# Reading the edits to a minibinder against RNA 2',3'-cyclic phosphodiesterase

The target, RNA 2',3'-cyclic phosphodiesterase from Chromatiaceae: MAERWFFALWPQPALRRALLGRMPGWLPPGARSAHGEDLHLTLVFLGALTPPQLDAVGAAAQRVAAPPFELVLDRLGYFARAGAAWCAPQRVPESLLALQLALVEAQRVCGLTQELRPYRPHLTLARRSRAPSASFGAPLRWPVREFVLARSVPGCVPRYRVERRWPLRPGYDVSMPPMR

The starting binder, 72 residues long: MTEKERRREERFIELLEEAGFRLIRFYKLLREILKGTSTLSEKEFEEFAAVALFQYAELLFEQIEEKMEREA

Computed backbone of the complex, before any changes:
């Protein structure tokens, strides 16, 4: 069983429904839409993990004290090499970047060494797609209050399973002056 | 320098100041969050943070460039 693990943000049901409602107007003909229960924004790809590594990564994730934040999805895009159409925020919140890096560090202290790479947050909408030509429309707001550990199950639809959830920890002020 | 050019420069400086504030805030947030999950020495943290700040600065300057083009 070649399961692959990752940390991610998982949309709440109302956001999932909103995304699904918009996707037919966004996606070009012939695209293979993601299953609604598979919609997510990846934070850190962990790959195959042994049971001790999984336990260690979970314990390290438990110690992450990142604050909640709002993510605003307002851009469509495309990775040509992957054939993947996606949506993303134009403005990446500092709290999202800090959460992602805290989870990269949690991965490193568990002996899962990775070099820092540029992180471009996105939510994949479809595979075997071409570039979307539609505009995003009204922004979709995503109140982010938790992150998850998920795994892929090859050959299944939906493909992903959320196995653990951790709350983001209120009490840290993440307010920023608006960008002009 | 024309008045239009002066106003454009003033706008660019505003955007640079905002980016600087966001970079400082990001650094402080990163340090706070990593307190609970990190075994990095102070030197190692500074090296990690420098790479992270550089990557975030790239995003911020992309945004500045887009805004200056849109407002031209």
């Amino acid at each position: 069983m070649a399961e692959r693990w990752f940390f991610a943000l998982w949309p709440q049901p109302a956001l999932r429904r909103a995304l699904l409602g918009r996707m037919p107007g966004w996606l070009p003909p012939g695209a293979r839409s993601a299953h609604g229960e598979d919609l997510h924004l990846t934070l850190v790809f962990l790959g195959a993990l042994t049971p001790p590594q999984l336990d260690a990564v979970g314990a390290a994730a438990q110690r992450v004290a990142a604050p909640p934040f709002e993510l605003v999805l307002d851009r469509l895009g495309y990775f040509a090499r992957a054939g993947a159409a996606w949506c993303a925020p134009q403005r990446v919140p500092e709290s999202l970047l800090a959460l992602q890096l805290a989870l990269v560090e949690a991965q490193r202290v568990c002996g899962l060494t990775q070099e820092l790479r540029p992180y471009r947050p996105h939510l994949t909408l479809a595979r075997r797609s071409r570039a979307p030509s539609a505009s995003f429309g009204a922004p979709l707001r995503w109140p982010v209050r938790e992150f998850v550990l998920a795994r892929s199950v090859p050959g299944c639809v939906p493909r992903y399973r959320v196995e653990r959830r951790w709350p983001l920890r209120p009490g840290y002020d993440v307010s920023m002056p608006p960008m002009r | 320098m024309t008045e239009k050019e002066r106003r454009r420069e003033e706008r660019f400086i505003e955007l640079l100041e905002e980016a600087g504030f966001r970079l400082i805030r990001f650094y402080k947030l990163l340090r706070e969050i990593l307190k609970g999950t990190s075994t990095l020495s102070e030197k190692e943290f500074e090296e990690f943070a420098a790479v992270a700040l550089f990557q975030y600065a790239e995003l911020l300057f992309e945004q500045i460039e887009e805004k200056m083009e849109r407002e031209a």

The site centres on a target helix carrying nonpolar Leu97, Ala98, Leu101 and Ala102 between acidic Glu94 and Glu105. Around it lie the target's Arg63 to Pro67 stretch, loops bearing Arg91 and Arg120, and a tail that includes Tyr172, Met176 and Met179. The binder meets this surface with two helices joined by a loop.

All structures and binding effects described here are computed, not measured in a laboratory. Each design is compared with the baseline, the best design up to that point.

## p.Leu29Val

Q: In the model, does p.Leu29Val tighten or loosen the complex?

A: It loosens the modelled complex, so leucine stays. On the binder's first helix, Leu29 rests against target Pro67, Glu94, Ser95, Ala98 and Tyr172. The variant cannot be placed reliably, so its contacts are unknown, but the shorter valine may fail to fill this space.

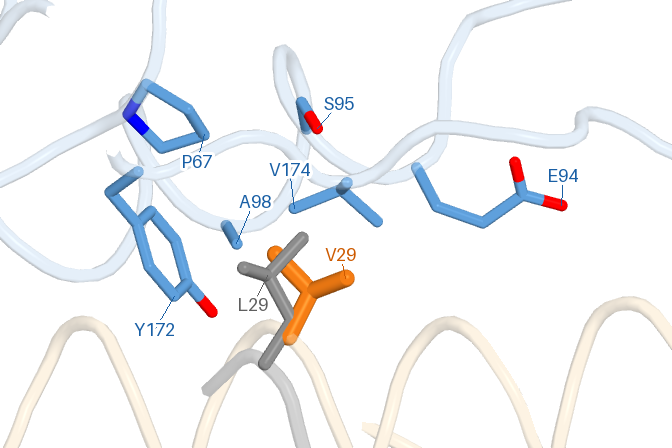
Binder edit p.Leu29Val, with the old side chain gray, the new one orange, and target residues including Pro67, Ala98 and Tyr172 blue. Throughout, dashed lines are the polar contacts of just the one model drawn; a bond that most other predictions lack is treated as absent in the text.

## p.Gln63Glu

Q: Might the p.Gln63Glu design be expected to bind more poorly?

A: No; it is predicted to bind far better and becomes the baseline. On the second helix, Gln63 hydrogen-bonds to the backbone of target Gln90, whereas Glu63 lies against target Arg91, whose positive charge plausibly suits it. Binder Tyr56 also gains hydrogen bonds to the target backbone at Val92 and Glu94, as does binder Gln55 at Arg117, although binder Arg22 loses its salt bridge to target Glu94.

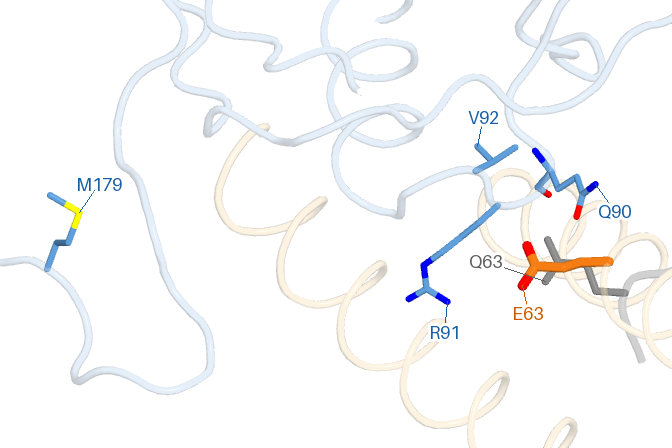
The p.Gln63Glu edit beside target Gln90, Arg91 and Val92.

## p.Arg22Glu, p.Leu40Phe and p.Val51Lys

Q: Could you check whether p.Arg22Glu, p.Leu40Phe and p.Val51Lys together improve on the baseline?

A: No, predicted binding is far poorer, and none is kept. On the first helix, Glu22 turns a like-charge encounter with target Arg91 into a salt bridge, but loses arginine's hydrogen bond to the target's Val92 backbone. Binder Tyr56 loses its backbone bonds too. Binder Phe40 and Lys51 still meet target Glu105 and Leu116, respectively. The lost bonds may outweigh the charge pairing, but no single edit can be blamed.

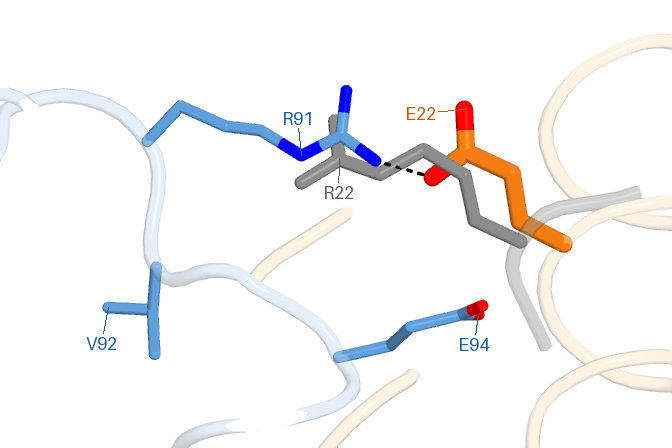
The p.Arg22Glu edit with target Arg91, Val92 and Glu94.

## p.Arg22Tyr, p.Phe26Asn and p.Leu29Ala

Q: Should I prioritize a design with p.Arg22Tyr, p.Phe26Asn and p.Leu29Ala?

A: No, set it aside; predicted binding falls sharply. In the baseline, Arg22 bonds to the target's Val92 backbone, while binder Phe26 and Leu29 cover the target surface around Leu97, Ala98 and Pro67. No dependable arrangement emerges for the variant. Shrinking those hydrophobic side chains probably removes central packing, though the edits' effects cannot be separated.

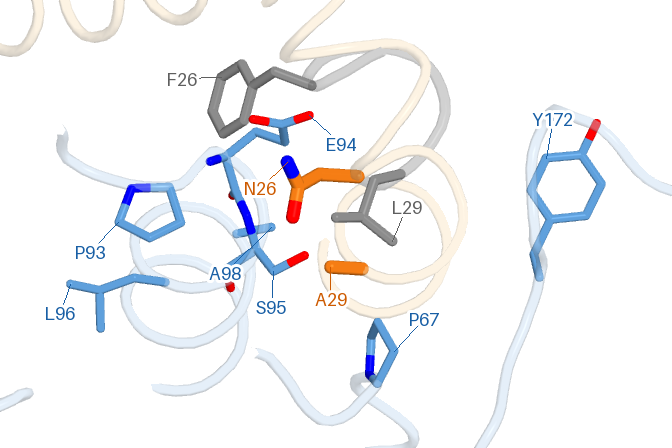
The p.Leu29Ala and p.Phe26Asn edits laid onto the baseline pose, near target Pro67, Glu94 and Ala98.

## p.Thr37Ser, p.Gln55Arg and p.Arg70Glu

Q: Do p.Thr37Ser, p.Gln55Arg and p.Arg70Glu make a weaker or stronger partner for the target?

A: Much weaker, the model suggests, so the baseline stands. Binder Ser37 keeps threonine's contact with target Arg63 but loses Val64. Binder Arg55 touches target Leu116 and Arg117 without glutamine's bond to the backbone, and binder Glu70 gives up a glancing contact with target Gln90. Binder Tyr56 again loses its backbone bonds. Any of these losses could contribute.

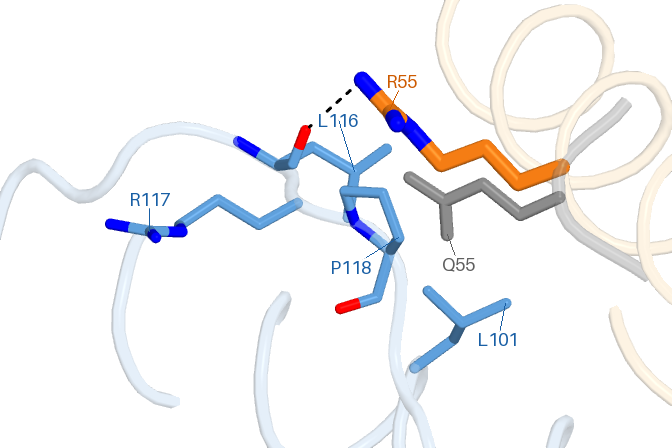
The p.Gln55Arg edit beside target Leu116, Arg117 and Pro118.

## p.Thr37Val

Q: Tell me whether p.Thr37Val leaves binding better or worse than the baseline.

A: Better, by prediction, and the edit is carried forward. At the end of the first helix, Thr37 touches target Arg63 and Val64; valine instead meets target Val64, Glu105 and Ala106. Swapping a hydroxyl for a methyl preserves the branched shape and likely suits the nonpolar side chains there.

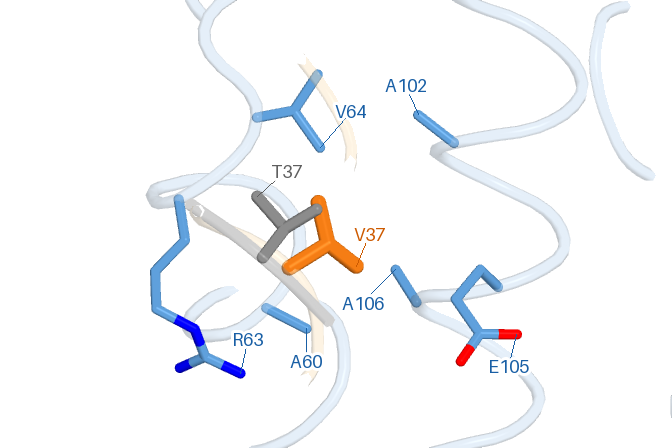
The p.Thr37Val edit among target Arg63, Val64, Glu105 and Ala106.

## p.Val37Ser

Q: Does p.Val37Ser tighten or loosen the modelled complex?

A: It loosens the modelled complex, so valine remains. Binder Ser37 touches only target Arg63, giving up Val64, Glu105 and Ala106. A small polar side chain seems a poor match for this partly hydrophobic recess.

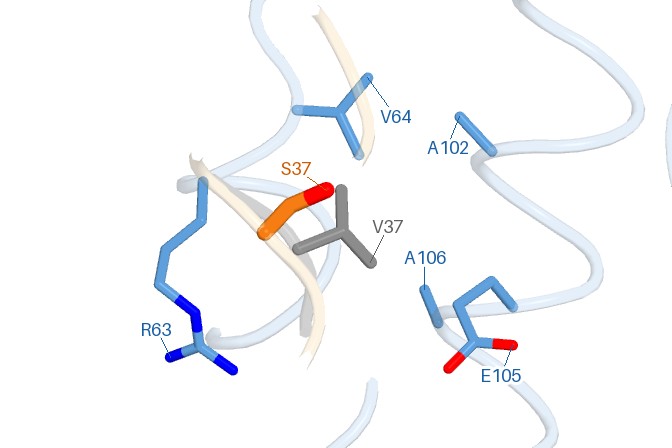
The p.Val37Ser edit with target Arg63, Val64 and Ala106.

## p.Leu29Ile

Q: Would you expect poorer binding from p.Leu29Ile?

A: No; predicted binding is similar, and the baseline is unchanged. Binder Ile29 keeps target Pro67 and Ala98 while losing Glu94, Ser95 and Tyr172. Isoleucine branches like valine but is as large as leucine, which suggests that valine's difficulty here is its size.

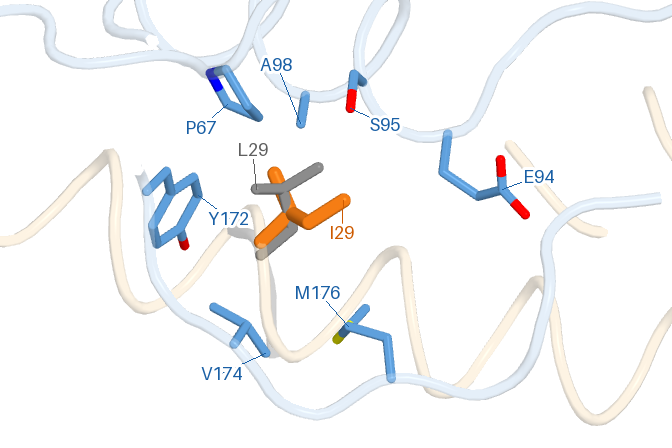
The p.Leu29Ile edit near target Pro67, Ser95, Ala98 and Tyr172.

## p.Met68Leu

Q: I would welcome a second opinion: is the p.Met68Leu version a better binder than the baseline?

A: No, they are on par in the model, and methionine stays. Neither side chain at this second-helix position keeps in contact with the target, which probably explains the indifference. A hydrogen bond gained between binder Tyr56 and target Glu94 brings no evident advantage.

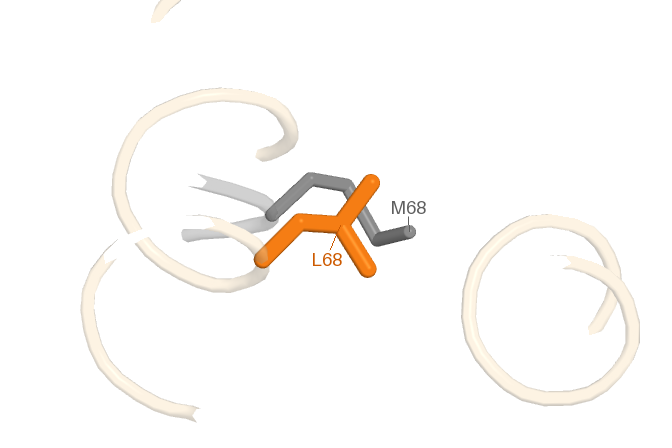
The p.Met68Leu edit, with no target residue near enough to draw.

## p.Val37Ala

Q: Should I prioritize p.Val37Ala when choosing binders to make?

A: No, keep valine; computed binding falls. Binder Ala37 touches target Arg63 and Val64 but no longer reaches Glu105 or Ala106. Being nonpolar is apparently not enough here, since the side chain must also span the gap between the target's helices.

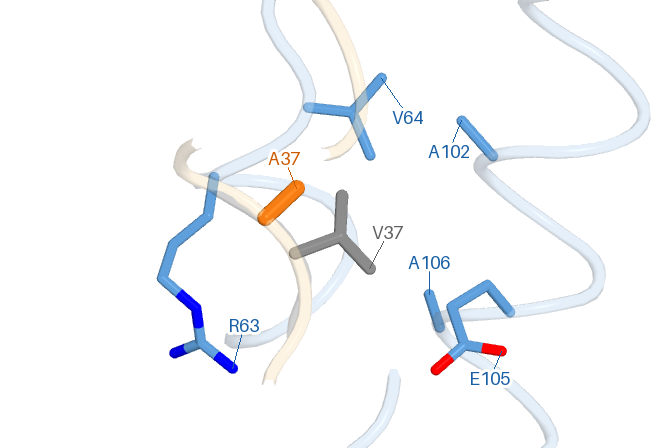
The p.Val37Ala edit among target Arg63, Val64, Glu105 and Ala106.

## p.Glu18Leu

Q: Is the p.Glu18Leu design a weaker or stronger partner?

A: Weaker, according to the prediction, so it is dropped. On the first helix, Glu18 lies against target Met179; leucine keeps that contact and adds target Arg180. The contacts do not explain the decline, though a hydrophobic group may be ill suited to the target's charged end.

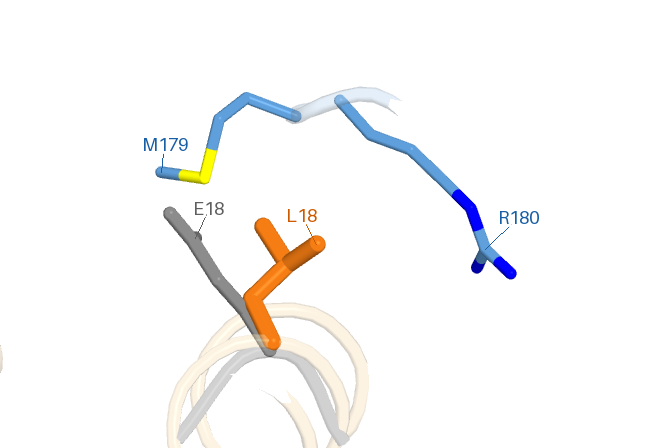
The p.Glu18Leu edit beside target Met179 and Arg180.

## p.Ser38Met

Q: Tell me whether p.Ser38Met makes binding better or worse.

A: Far worse in the model, and serine is retained. In the binder's loop, Ser38 hydrogen-bonds to target Glu105. Methionine touches target Glu105 and Val109 but has no hydroxyl to offer the carboxylate. The added packing seems a poor exchange for that bond.

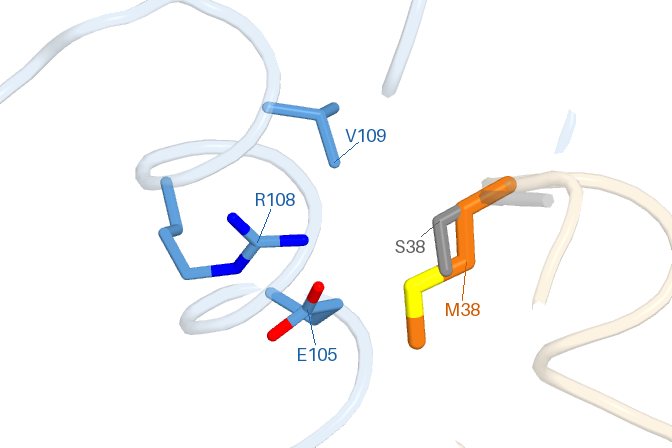
The p.Ser38Met edit with target Glu105, Arg108 and Val109.

## p.Val37Ile

Q: In the model, does p.Val37Ile tighten or loosen the complex?

A: Neither; predicted binding is about the same, and valine stays. Binder Ile37 keeps valine's partners and adds target Ala102, while contacts with target Met176 and Leu116 are lost elsewhere. Either branched hydrophobic residue appears to fill the recess adequately.

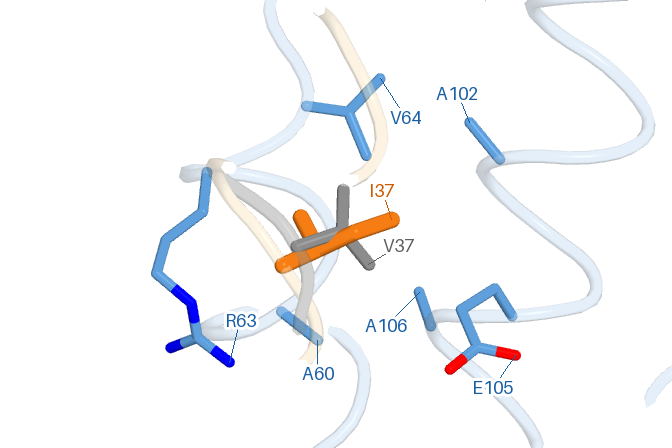
The p.Val37Ile edit among target Val64, Ala102, Glu105 and Ala106.

## p.Leu29Ile, p.Ile33Ala and p.Leu59Met

Q: Might p.Leu29Ile, p.Ile33Ala and p.Leu59Met together be expected to bind more poorly?

A: No; better binding is predicted, and all three enter the baseline. Binder Ile29 contacts target Pro67, Ser95 and Ala98. One turn along, Ala33 keeps target Ala66 but releases Pro67 and Ala98. On the second helix, Met59 keeps target Val92 and trades Arg120 for Leu97.

Binder Leu30 also gains target Ala98 and Leu101, though some packing is lost elsewhere. A smaller residue and a flexible methionine may let the helices settle differently. Alone, p.Leu29Ile is neutral, and neither other edit is tested separately, so the credit belongs to the combination.

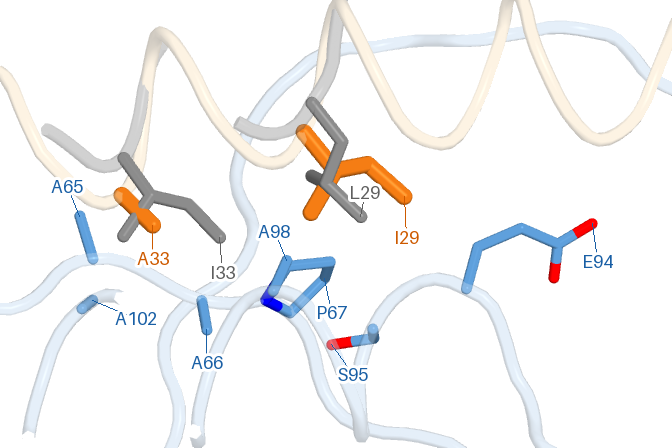
The p.Leu29Ile and p.Ile33Ala edits near target Ala66, Pro67 and Ala98.

## p.Glu18Gly

Q: Please help me check: is the p.Glu18Gly version a better binder than the baseline?

A: No, they are predicted to be on par, so glutamate stays. Binder Gly18 only grazes target Met179, where Glu18 rests against it. That contact seems dispensable, so the earlier decline with leucine probably reflects what leucine adds more than the loss of glutamate.

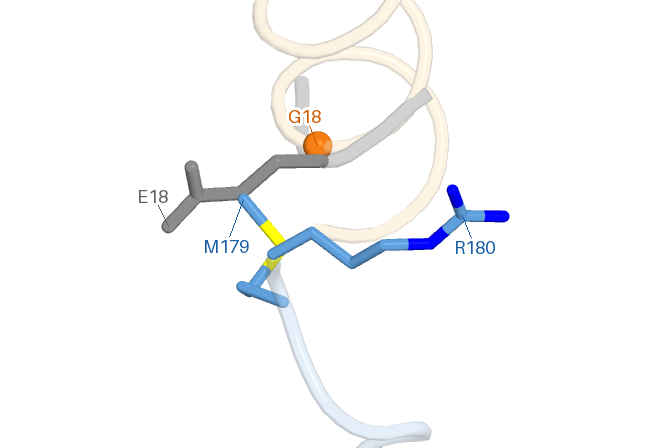
The p.Glu18Gly edit beside target Met179 and Arg180.

## p.Phe21Leu

Q: Does p.Phe21Leu deserve priority among binders to make?

A: Not particularly; computed binding is essentially unchanged, and the baseline holds. On the first helix, Phe21 just brushes target Met179, while leucine sits against target Met176. One peripheral hydrophobic contact appears to serve as well as the other.

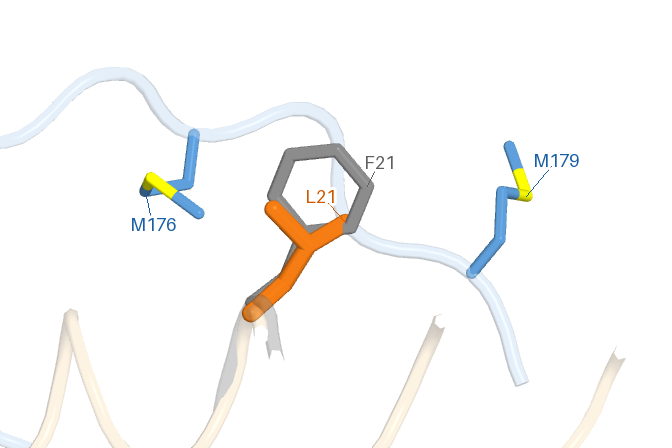
The p.Phe21Leu edit with target Met176 and Met179.

## p.Lys28Ile, p.Glu32Pro and p.Gly36Leu

Q: With p.Lys28Ile, p.Glu32Pro and p.Gly36Leu, is the binder a weaker or stronger partner?

A: Far weaker, the model indicates, and none is adopted. In the baseline, Lys28 leans on target Tyr172, Glu32 skims target Ala65, and the Gly36 backbone hydrogen-bonds to target Arg63. The variant's placement is too uncertain to read contacts from. Proline could disrupt the first helix, and leucine could disfavor a backbone shape that glycine allows, but neither idea is tested alone.

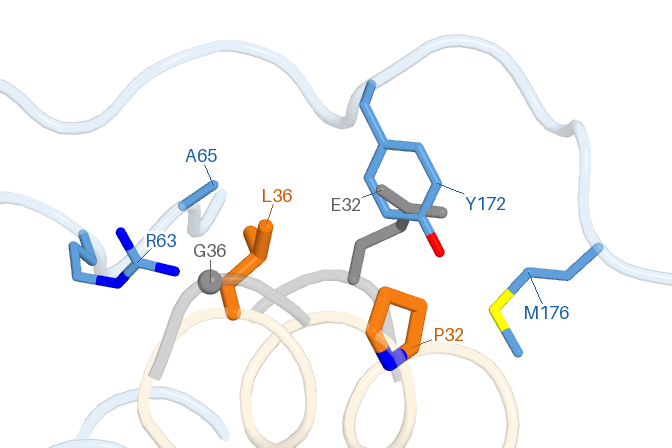
The p.Gly36Leu and p.Glu32Pro edits near target Arg63, Ala65 and Tyr172.

## What this target wants from a binder

The best design overall carries p.Gln63Glu, p.Thr37Val, p.Leu29Ile, p.Ile33Ala and p.Leu59Met. It is predicted to bind far better than the start, with a confidently modelled interface.

Its sequence: MTEKERRREERFIELLEEAGFRLIRFYKILREALKGVSTLSEKEFEEFAAVALFQYAEMLFEEIEEKMEREA

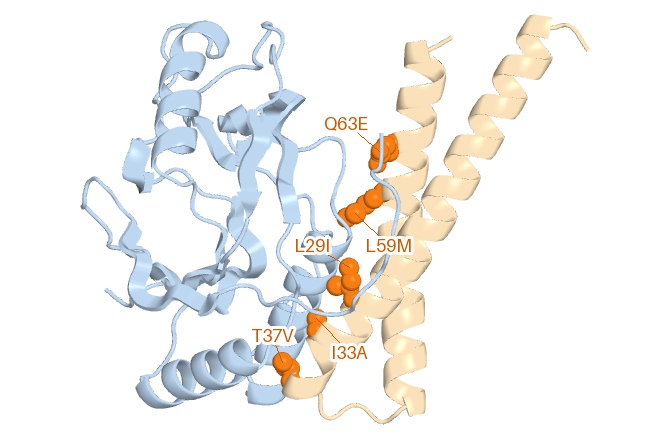
The final complex, with the target pale blue, the binder pale orange and side chains that differ from the start as orange spheres.

The predictions favor a hydrophobic binder face, made of Phe26, Ile29, Leu30 and Leu34, over the target helix from Leu97 to Ala102. Binder position 29 suits leucine or isoleucine, and position 37 suits valine or isoleucine. Binder Ala33 and Met59 are favored in combination with Ile29.

Around that core, the predictions favor binder Glu63 beside target Arg91 and binder Ser38 bonded to target Glu105. They also appear to favor keeping the hydrogen bonds from binder Arg22 and Tyr56 to the target backbone, though that evidence is indirect. Binder positions 21 and 68 tolerate leucine, and position 18 tolerates glycine.

The binder changes they disfavor are shrinking position 29 or 37, methionine at 38 and leucine at 18. On the evidence of combined edits only, they also argue against a small polar residue in place of Phe26 and a proline within the first helix.